# Fitting a nanobody to a small, charged bacterial domain

The target is a DUF2642 domain-containing protein from bacteria, and the site at issue is an awkward mixture. Helices near the start of the chain offer a few greasy side chains set among charged ones. Beside them runs the edge of a strand, followed by a loop, and both are rich in acid. A binder therefore has to bury hydrophobic surface without stranding polar groups, and it has to approach an acidic edge without bringing the wrong charge. The binder here is a nanobody, which meets the site with its three CDR loops and part of its framework.

Nothing in this account was measured at the bench: the structures are models, and every effect on binding is a prediction. Each variant was compared with the running best, the strongest design up to that point, and its swaps were kept only if it took over that place. Both chains are numbered sequentially from the first residue shown.

Target sequence: MKKKSDMDAAVAEDPLLRGLIEALGRKVEILAFGVSYIGKLESVDIDNGLAVIVDDEDRAMIELERITSLSLISS

Starting nanobody: QVQLVESGGGLAQAGGSLRLSCAASGRTDNIYLVAWFRQPPGKEREFVAAGFWSSGVTYYADSVKGRFTISRDNAKNTVYLQMNSLKPEDTAVYYCAALVRGSSPSEIDETYWGQGTQVTVSS

The predicted pose of the binder on its target:
């Protein structure tokens, strides 16, 4: 098993995971399975591999391994 | 549940230094990452720095590398942001955020935010 510090360093160097952490609390567009999800990036669950996107009425949990693009949306 | 309170903001001159604190309380044993963000006047919030709680692995936005350092006091539930060589463009409300593991496998991780501390850097 990798040491915890090795896994944390891998997250810090992963462009997608780093981008998600940097985008916390921001409005984003996530493309997964050819579907566009637009909303505020409320949280990232690295252990379960999920991103949580919320808009006014809905909450979506998107598997990180299915994400093909992440973009910040200016308000 | 985790509560975060930022402190240490204030007025500084360009070239000066400030140290921000992010004090965590509640279920702090489940925190795995703390990050600093800032919101300059009239702009979107932007990432500043992140540190993993246990391992101490850190990373920084390019605009602050070499000037800012994130750290943690092992004996306290407090994360610091040491800000050196301050510039007027560092003027912002600074927020800390914590990624906290869910208590059980069925609970997803949650992000908690502080209420912010103002940093003003004059020329």
């Amino acid at each position: 098993m990798k040491k915890k510090s090795d896994m944390d360093a891998a997250v810090a160097e992963d462009p997608l995971l780093r981008g998600l952490i940097e985008a916390l609390g921001r409005k984003v567009e996530i493309l997964a399975f050819g579907v566009s999800y637009i909303g505020k990036l409320e949280s990232v669950d690295i252990d379960n591999g999920l991103a949580v996107i919320v808009d006014d009425e809905d909450r979506a949990m998107i598997e990180l391994e299915r994400i093909t693009s992440l973009s910040l949306i200016s308000s | 549940q985790v509560q975060l309170v930022e402190s240490g903001g204030g007025l500084a001159q360009a070239g000066g230094s400030l140290r921000l604190s992010c004090a965590a309380s509640g279920r702090t044993d489940n925190i795995y990452l703390v990050a600093w963000f800032r919101q300059p006047p009239g702009k979107e919030r932007e990432f500043v720095a992140a540190g993993f709680w246990s391992s101490g692995v850190t990373y920084y936005a390019d605009s602050v590398k070499g000037r800012f350092t994130i750290s943690r006091d092992n004996a306290k539930n407090t994360v610091y942001l040491q800000m050196n060589s301050l510039k007027p463009e560092d003027t912002a409300v600074y927020y800390c955020a914590a990624l906290v593991r869910g208590s059980s496998p069925s609970e997803i991780d949650e992000t908690y935010w502080g209420q912010g501390t103002q940093v003003t850097v004059s020329s």

## CDR2 over the first helices

The first variant carried F52R. F52 sits in CDR2, where its aromatic ring packed against D8 and V11 of the target. Predicted binding strength for the F52R variant seems far lower than for the running best, so F52 stayed. The model gave no trustworthy placement for R52, so there are no new contacts to interpret. A likely reason is that a long, charged side chain is a poor replacement for a ring resting partly on a hydrophobic valine.

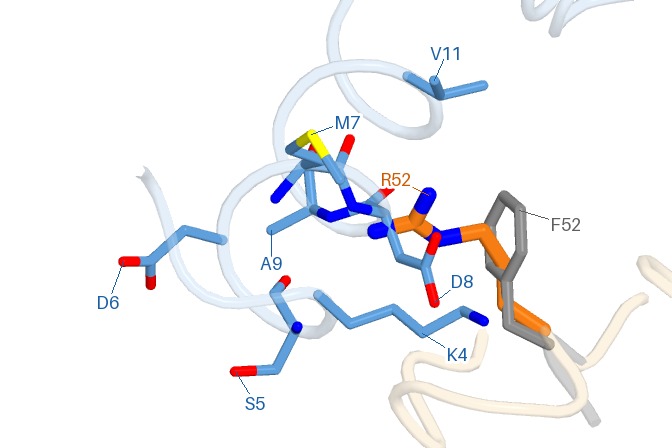
Close-up of F52R laid onto the earlier design's pose, with the old side chain in gray, the new one in orange and target residues including D8 and V11 in blue. Each close-up shows one of several predicted models, with close polar atoms joined by dashes; only those that persist from model to model count as bonds in the text.

The next variant paired S55G in CDR2 with D109E in CDR3. S55 packed on target residues S5 and D8 and hydrogen-bonded to D8. D109 lay along the acidic strand edge, with backbone hydrogen bonds to S43 and D45, but its negative charge sat close to D45 and D47. I'd call S55G with D109E a loser for binding the target, as far as prediction goes, and neither swap was kept. G55 made only slight contact with D8, although the binder's S54 picked up a hydrogen bond there. E109 kept one backbone hydrogen bond, to D45, and its side chain reached the backbone of I46 and D47, still with like charge nearby. The loss of the S55 hydroxyl and the persisting acid at 109 may both have contributed; the pair cannot separate them.

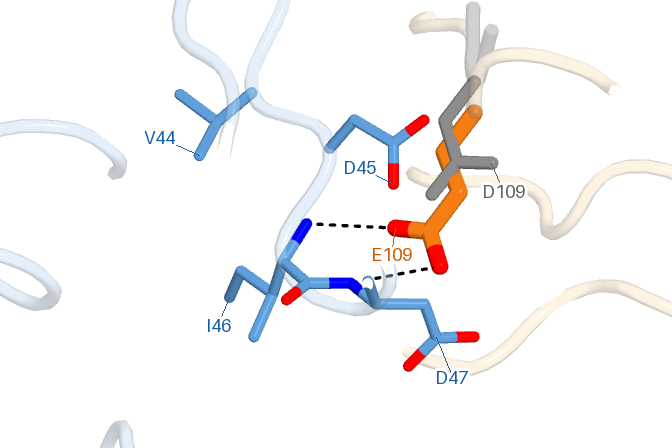
Close-up of D109E beside target residues V44, D45, I46 and D47.

## CDR3 along the strand edge

Two CDR3 swaps came together here, D109N and T111V. D109 was as just described. T111 packed on S43 of the target and hydrogen-bonded to S43 and to the backbone of E42, with a further hydrogen bond from its own backbone to S43. With D109N and T111V in place, the binder plausibly binds the target better, by prediction, and this variant became the running best with both swaps carried forward. N109 kept the backbone hydrogen bonds to S43 and D45 and added one from its side chain to the backbone of V44. V111 gave up the threonine's hydrogen bonds but packed on L24 as well as S43. Removing a negative charge from beside D45 and D47 probably helped, though the pair alone cannot show how much each swap gave.

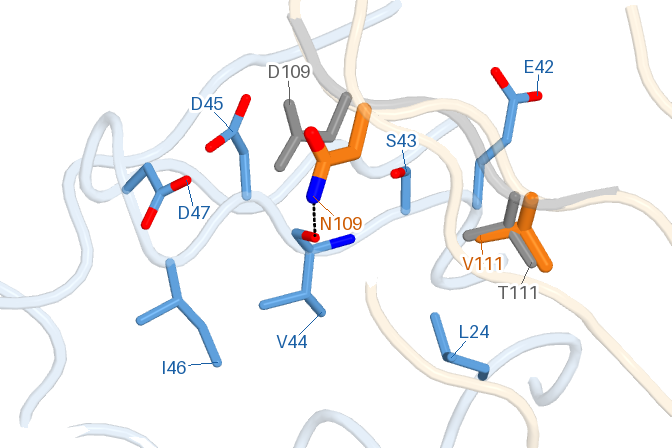
Close-up of D109N and T111V near target residues L24, S43, V44 and D45.

The next pair was Y59D in CDR2 and E110Y in CDR3. Y59 packed on target residues A12 and R18, while E110 held its negative charge close to that of E42. Predicted binding strength for the Y59D and E110Y variant seems about level with that of the running best, which stayed as it was. D59 still packed on R18 but now sat near the like charge of E22, and Y110 only brushed S43. The framework residue F37 also lost its contact with E22. The contacts do not settle why the result was so even; gains and losses may have cancelled.

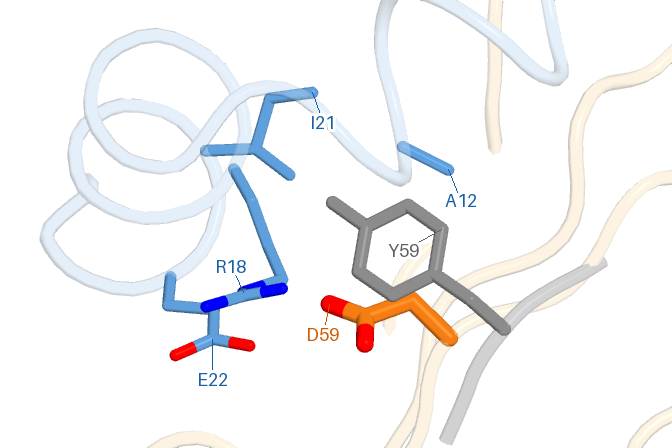
Close-up of Y59D among target residues A12, R18, I21 and E22.

## The tip of CDR2 and the base of CDR1

S55N changed one residue at the tip of CDR2. S55 still packed on S5 and D8 and hydrogen-bonded to D8. I'd call S55N a loser for binding the target, on these predictions, and S55 stayed. The N55 side chain hydrogen-bonded to the backbone of S5 and packed there, but its contact with D8 was gone. V57 also lost D8 and Y59 lost A12, while S54 gained a hydrogen bond to D8 and I108 gained M61. The bulkier asparagine probably fits this spot less well than the small serine.

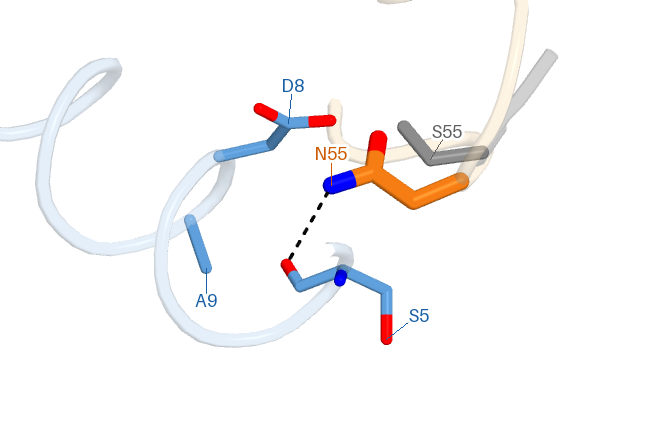
Close-up of S55N beside target residues S5, D8 and A9.

L33F lies in CDR1, where L33 packed on I21 of the target's helix. With L33F in place, the binder plausibly binds the target worse, according to the prediction, and L33 was retained. F33 still packed on I21, Y32 gained a hydrogen bond to the backbone of I46, and I108 gained M61. The listed contacts therefore do not explain the drop. Phenylalanine's larger ring may simply be harder to accommodate.

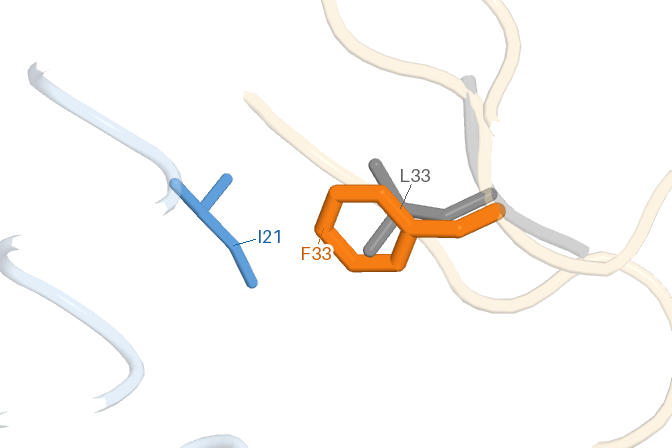
Close-up of L33F facing target residue I21.

## Two hydrophobic positions in CDR3

I108P replaced an isoleucine that packed on D45 and V52 of the target. Predicted binding strength for the I108P variant seems lower than for the running best, and I108 was kept. P108 had only a faint contact with D45 and none with V52. The likely reason is lost hydrophobic contact, since proline is smaller and more rigid than isoleucine.

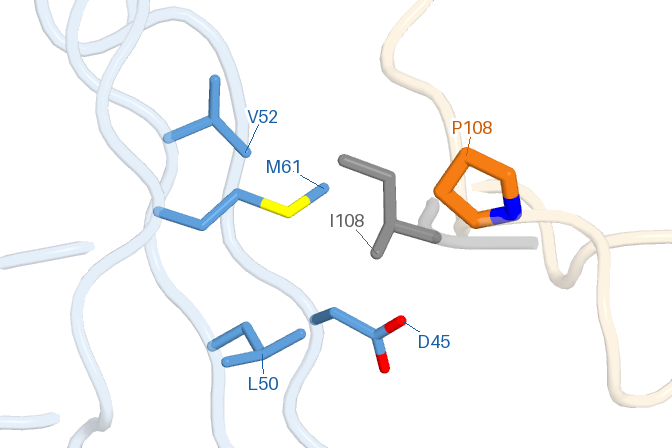
Close-up of I108P near target residues D45, L50, V52 and M61.

V111N changed the valine that had been carried forward, which packed on L24 and S43. I'd call V111N a heavy loser for binding the target, in prediction, and V111 stayed. N111 kept S43 but lost L24, and the neighboring N109 lost its backbone hydrogen bond to D45. New contacts elsewhere, from Y32 to the backbone of I46 and from I108 to M61, did not make up for this. Asparagine seems to have given up hydrophobic contact without finding a hydrogen bond of its own in exchange.

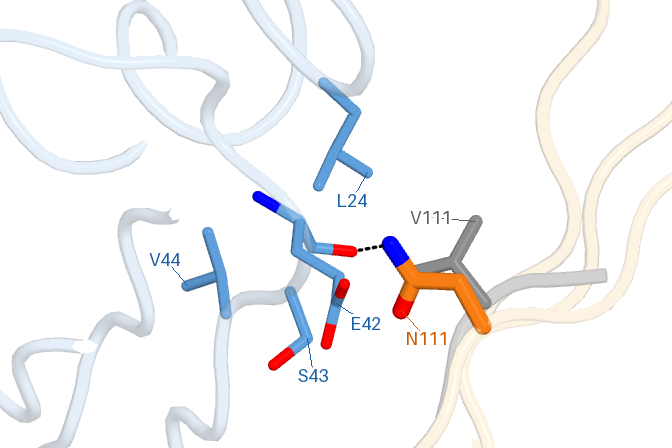
Close-up of V111N beside target residues L24, E42, S43 and V44.

## F52 and L99, two greasy anchors

F52A cut the CDR2 ring back to a single methyl group, at the position where F52 packed on D8 and V11. With F52A in place, the binder plausibly binds the target worse, by prediction, and F52 remained. A52 touched D8 but no longer V11, and S55 lost its contacts with S5 and D8. There were gains on the other side of the interface: R101 packed on D47, N109 hydrogen-bonded to D47, and I108 packed on M61. The simplest inference is that alanine is too small to replace the hydrophobic surface of the ring.

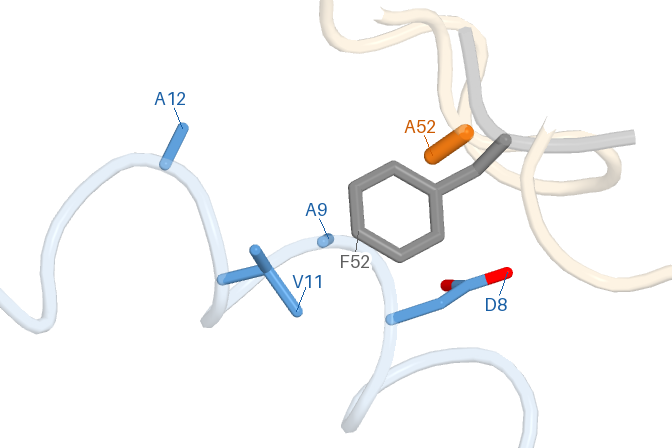
Close-up of F52A near target residues D8, A9, V11 and A12.

L99Y altered a CDR3 leucine that packed on L24 of the target. Predicted binding strength for the L99Y variant seems far lower than for the running best, so L99 stayed. The model did not place Y99 reliably, so its contacts cannot be read. Tyrosine is larger than leucine and carries a polar hydroxyl, and either feature may suit this spot badly.

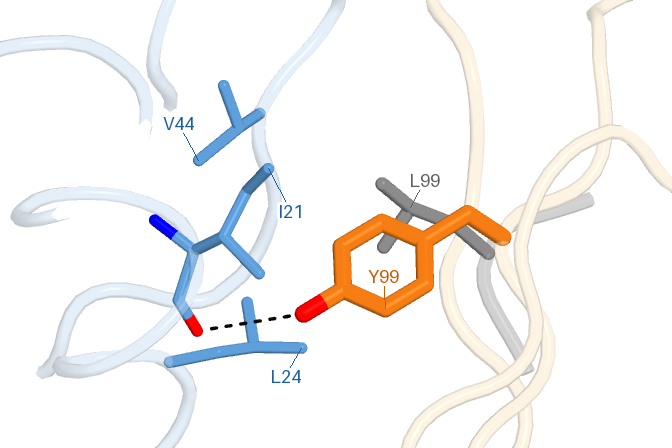
Close-up of L99Y with target residues I21, L24 and V44.

## Position 111, between L24 and E42

V111E put an acid where V111 packed on L24 and S43. I'd call V111E a heavy loser for binding the target, again as a prediction, and the valine stayed. E111 made only weak contact with L24, E42 and S43, and the whole binder shifted in the model. A negative charge next to E42 is a probable cause.

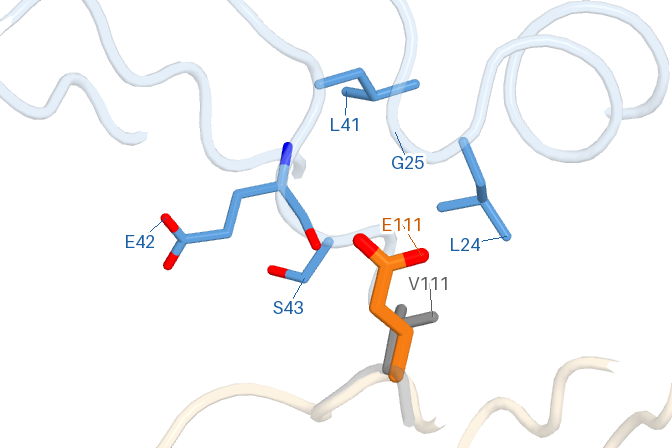
Close-up of V111E among target residues L24, E42 and S43.

The next variant joined S104G to V111T, both in CDR3. S104 had no steady contact with the target, and V111 packed on L24 and S43 as before. With S104G and V111T in place, the binder plausibly binds the target about the same, in the model's estimate, and neither swap was carried forward. G104 also touched nothing steadily. T111 lost the packing on L24 and S43 but its side chain hydrogen-bonded to S43 and to the backbone of E42. Those hydrogen bonds may offset the lost packing, a trade that asparagine did not manage.

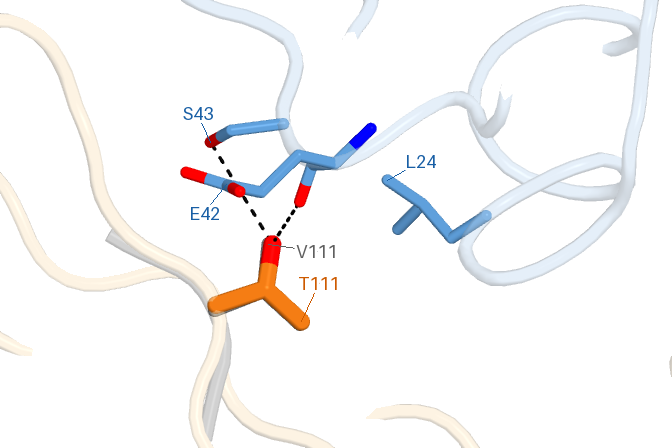
Close-up of V111T near target residues L24, E42 and S43.

## CDR1 at the acidic loop

Y32Q changed a CDR1 tyrosine that packed on I46, in the target's loop. Predicted binding strength for the Y32Q variant seems higher than for the running best, and it took over that place, with Q32 carried forward alongside N109 and V111. Q32 kept the contact with I46 and added a hydrogen bond to D47. L99 now packed on I46, and I108 reached M61. A neutral, polar side chain that can hydrogen-bond to an acid plausibly suits this spot.

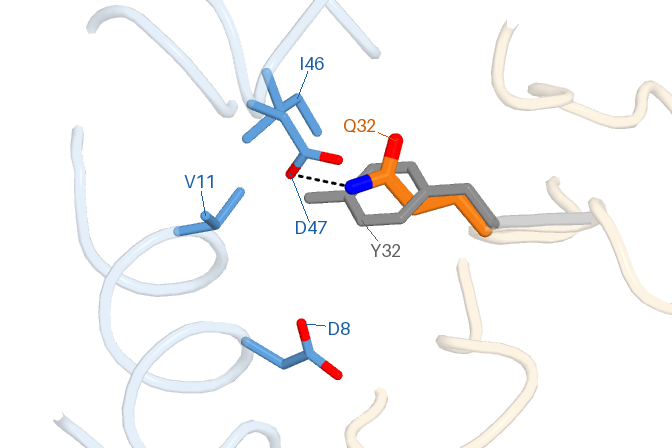
Close-up of Y32Q beside target residues I46 and D47.

## The hydrophobic anchors and the CDR2 tip on the Q32 background

F52M and L99V arrived together. F52 packed on D8 and V11, and L99 on I46. I'd call F52M with L99V a heavy loser for binding the target, if the prediction holds, and both original residues stayed. M52 kept D8 and V11, but V99 made only slight contact with L24 and V44. S55 lost S5, and V57 lost D8 and A9. Valine's shorter side chain may leave a gap at 99, but the pair does not show which swap did the harm.

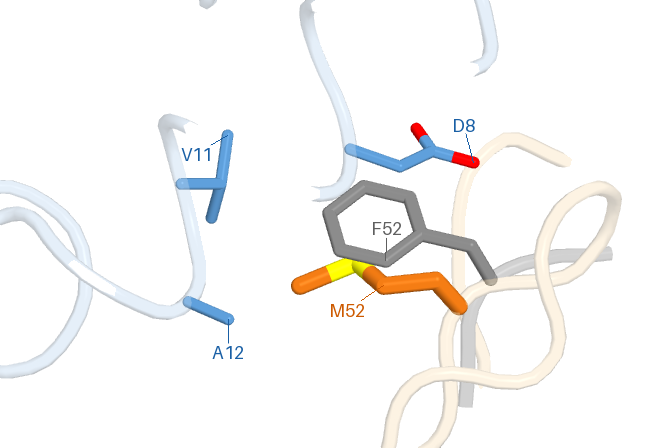
Close-up of F52M near target residues D8, V11 and A12.

S55N then appeared on the newer background, where S55 again packed on S5 and D8 and hydrogen-bonded to D8. With S55N in place, the binder plausibly binds the target worse, by prediction, and S55 was kept. N55 hydrogen-bonded to the backbone of S5 but lost D8, as did V57. The inference is the same as before: asparagine is a bulkier and less suitable partner for this corner than serine.

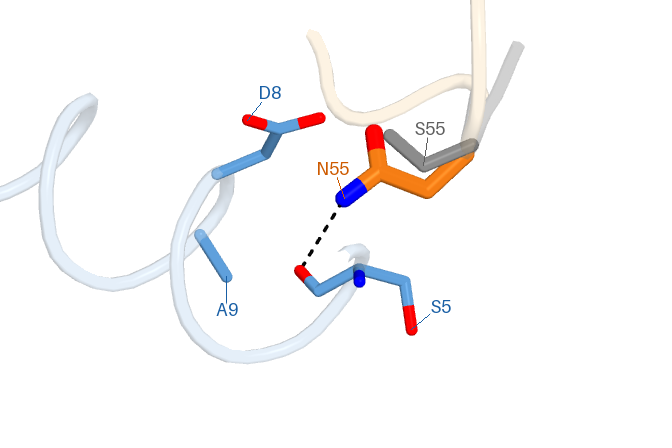
Close-up of S55N on the newer background, beside target residues S5, D8 and A9.

## CDR1 and CDR3 around I21 and D47

L33F was next combined with R101I in CDR3. L33 packed on I21. R101 formed a salt bridge with D47, though its positive charge also lay close to that of K4. Predicted binding strength for the L33F and R101I variant seems lower than for the running best, and neither swap was kept. F33 packed on both I21 and L24, but I101 had no steady contact. Q32 lost I46 and D47, and L99 lost I46. Losing the salt bridge is a plausible part of the cost, though the two swaps cannot be separated here.

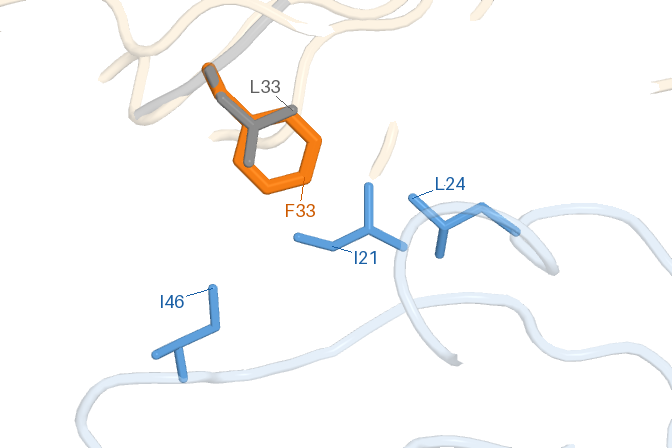
Close-up of L33F near target residues I21, L24 and I46.

## I108 over the strands

I108L exchanged one aliphatic side chain for another of the same size. I108 packed on D45, L50, V52 and M61. I'd call I108L roughly neutral for binding the target, as predicted, and isoleucine stayed. L108 packed on D45 and M61 but not on L50 or V52. The shorter contact list might have suggested a loss; similar hydrophobicity may explain why none was predicted.

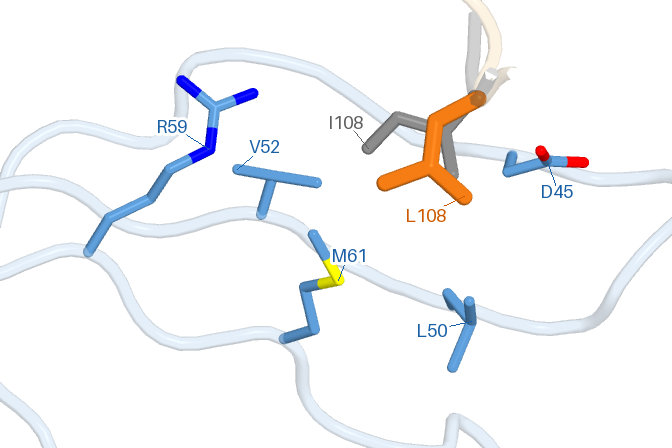
Close-up of I108L among target residues D45, L50, V52 and M61.

## Position 59 against the helix

Y59F removed only the hydroxyl from a CDR2 tyrosine that packed on A12 and R18. With Y59F in place, the binder plausibly binds the target better, by prediction, and the variant became the running best. F59 kept A12 and R18 and also packed on I21. A more hydrophobic ring probably suits the greasy part of this surface.

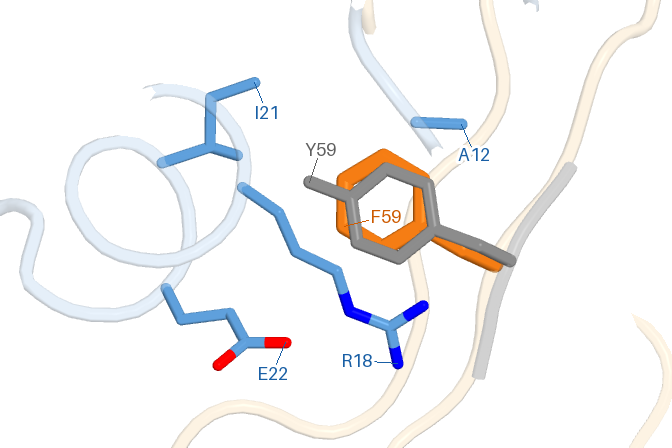
Close-up of Y59F near target residues A12, R18 and I21.

## The design that came out on top

The overall best was this Y59F variant, which differs from the start by Y32Q, Y59F, D109N and T111V. Its binding is predicted to be far stronger than the starting design's, and its modelled interface is confident.

Final nanobody: QVQLVESGGGLAQAGGSLRLSCAASGRTDNIQLVAWFRQPPGKEREFVAAGFWSSGVTFYADSVKGRFTISRDNAKNTVYLQMNSLKPEDTAVYYCAALVRGSSPSEINEVYWGQGTQVTVSS

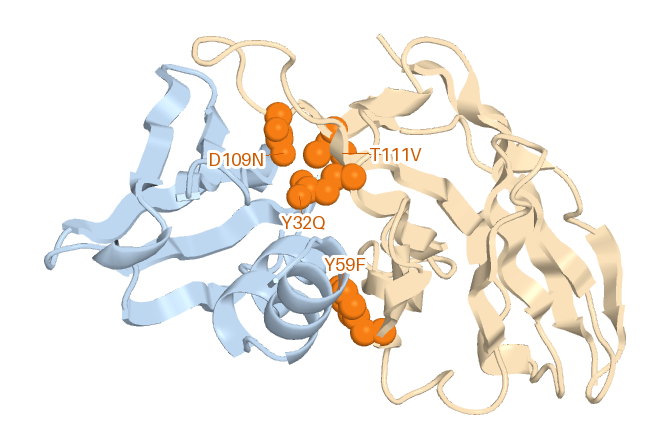
The whole final complex, with the target in pale blue, the binder in pale orange and the side chains that differ from the start as orange spheres.

## What this target wants from a binder

Against the helices, the predictions favor a large aromatic at 52: arginine and alanine each fell short there, and methionine did so alongside L99V. Position 55 favors a small serine that can hydrogen-bond to D8. Asparagine lost on two backgrounds, and glycine lost in a pair. At 59, phenylalanine beat tyrosine; aspartate came out level, but only together with E110Y, so how strictly this position needs a ring is unclear. Leucine is favored at 33, opposite I21, over the bulkier phenylalanine.

In CDR3, position 99 favors leucine. Tyrosine was much worse, and valine was too, though it came with F52M. Position 108 accepts isoleucine or leucine but not proline. Position 111 takes valine, or threonine with its hydrogen bonds, but not asparagine or glutamate.

Near the acidic edge, the predictions favor neutral side chains that can hydrogen-bond, such as Q32 near D47 and N109 by D45. The case for N109 is less certain, because it arrived with T111V, and glutamate at 109 was tried only alongside S55G. R101 pairs with D47 and looks worth keeping, although its loss was seen only together with L33F. The framework salt bridge from E44 to R26 was never varied, so its value remains untested.

Above all, the predictions advise against adding negative charge near E42, D45 and D47, trimming the hydrophobic anchors, or crowding the small space around S55.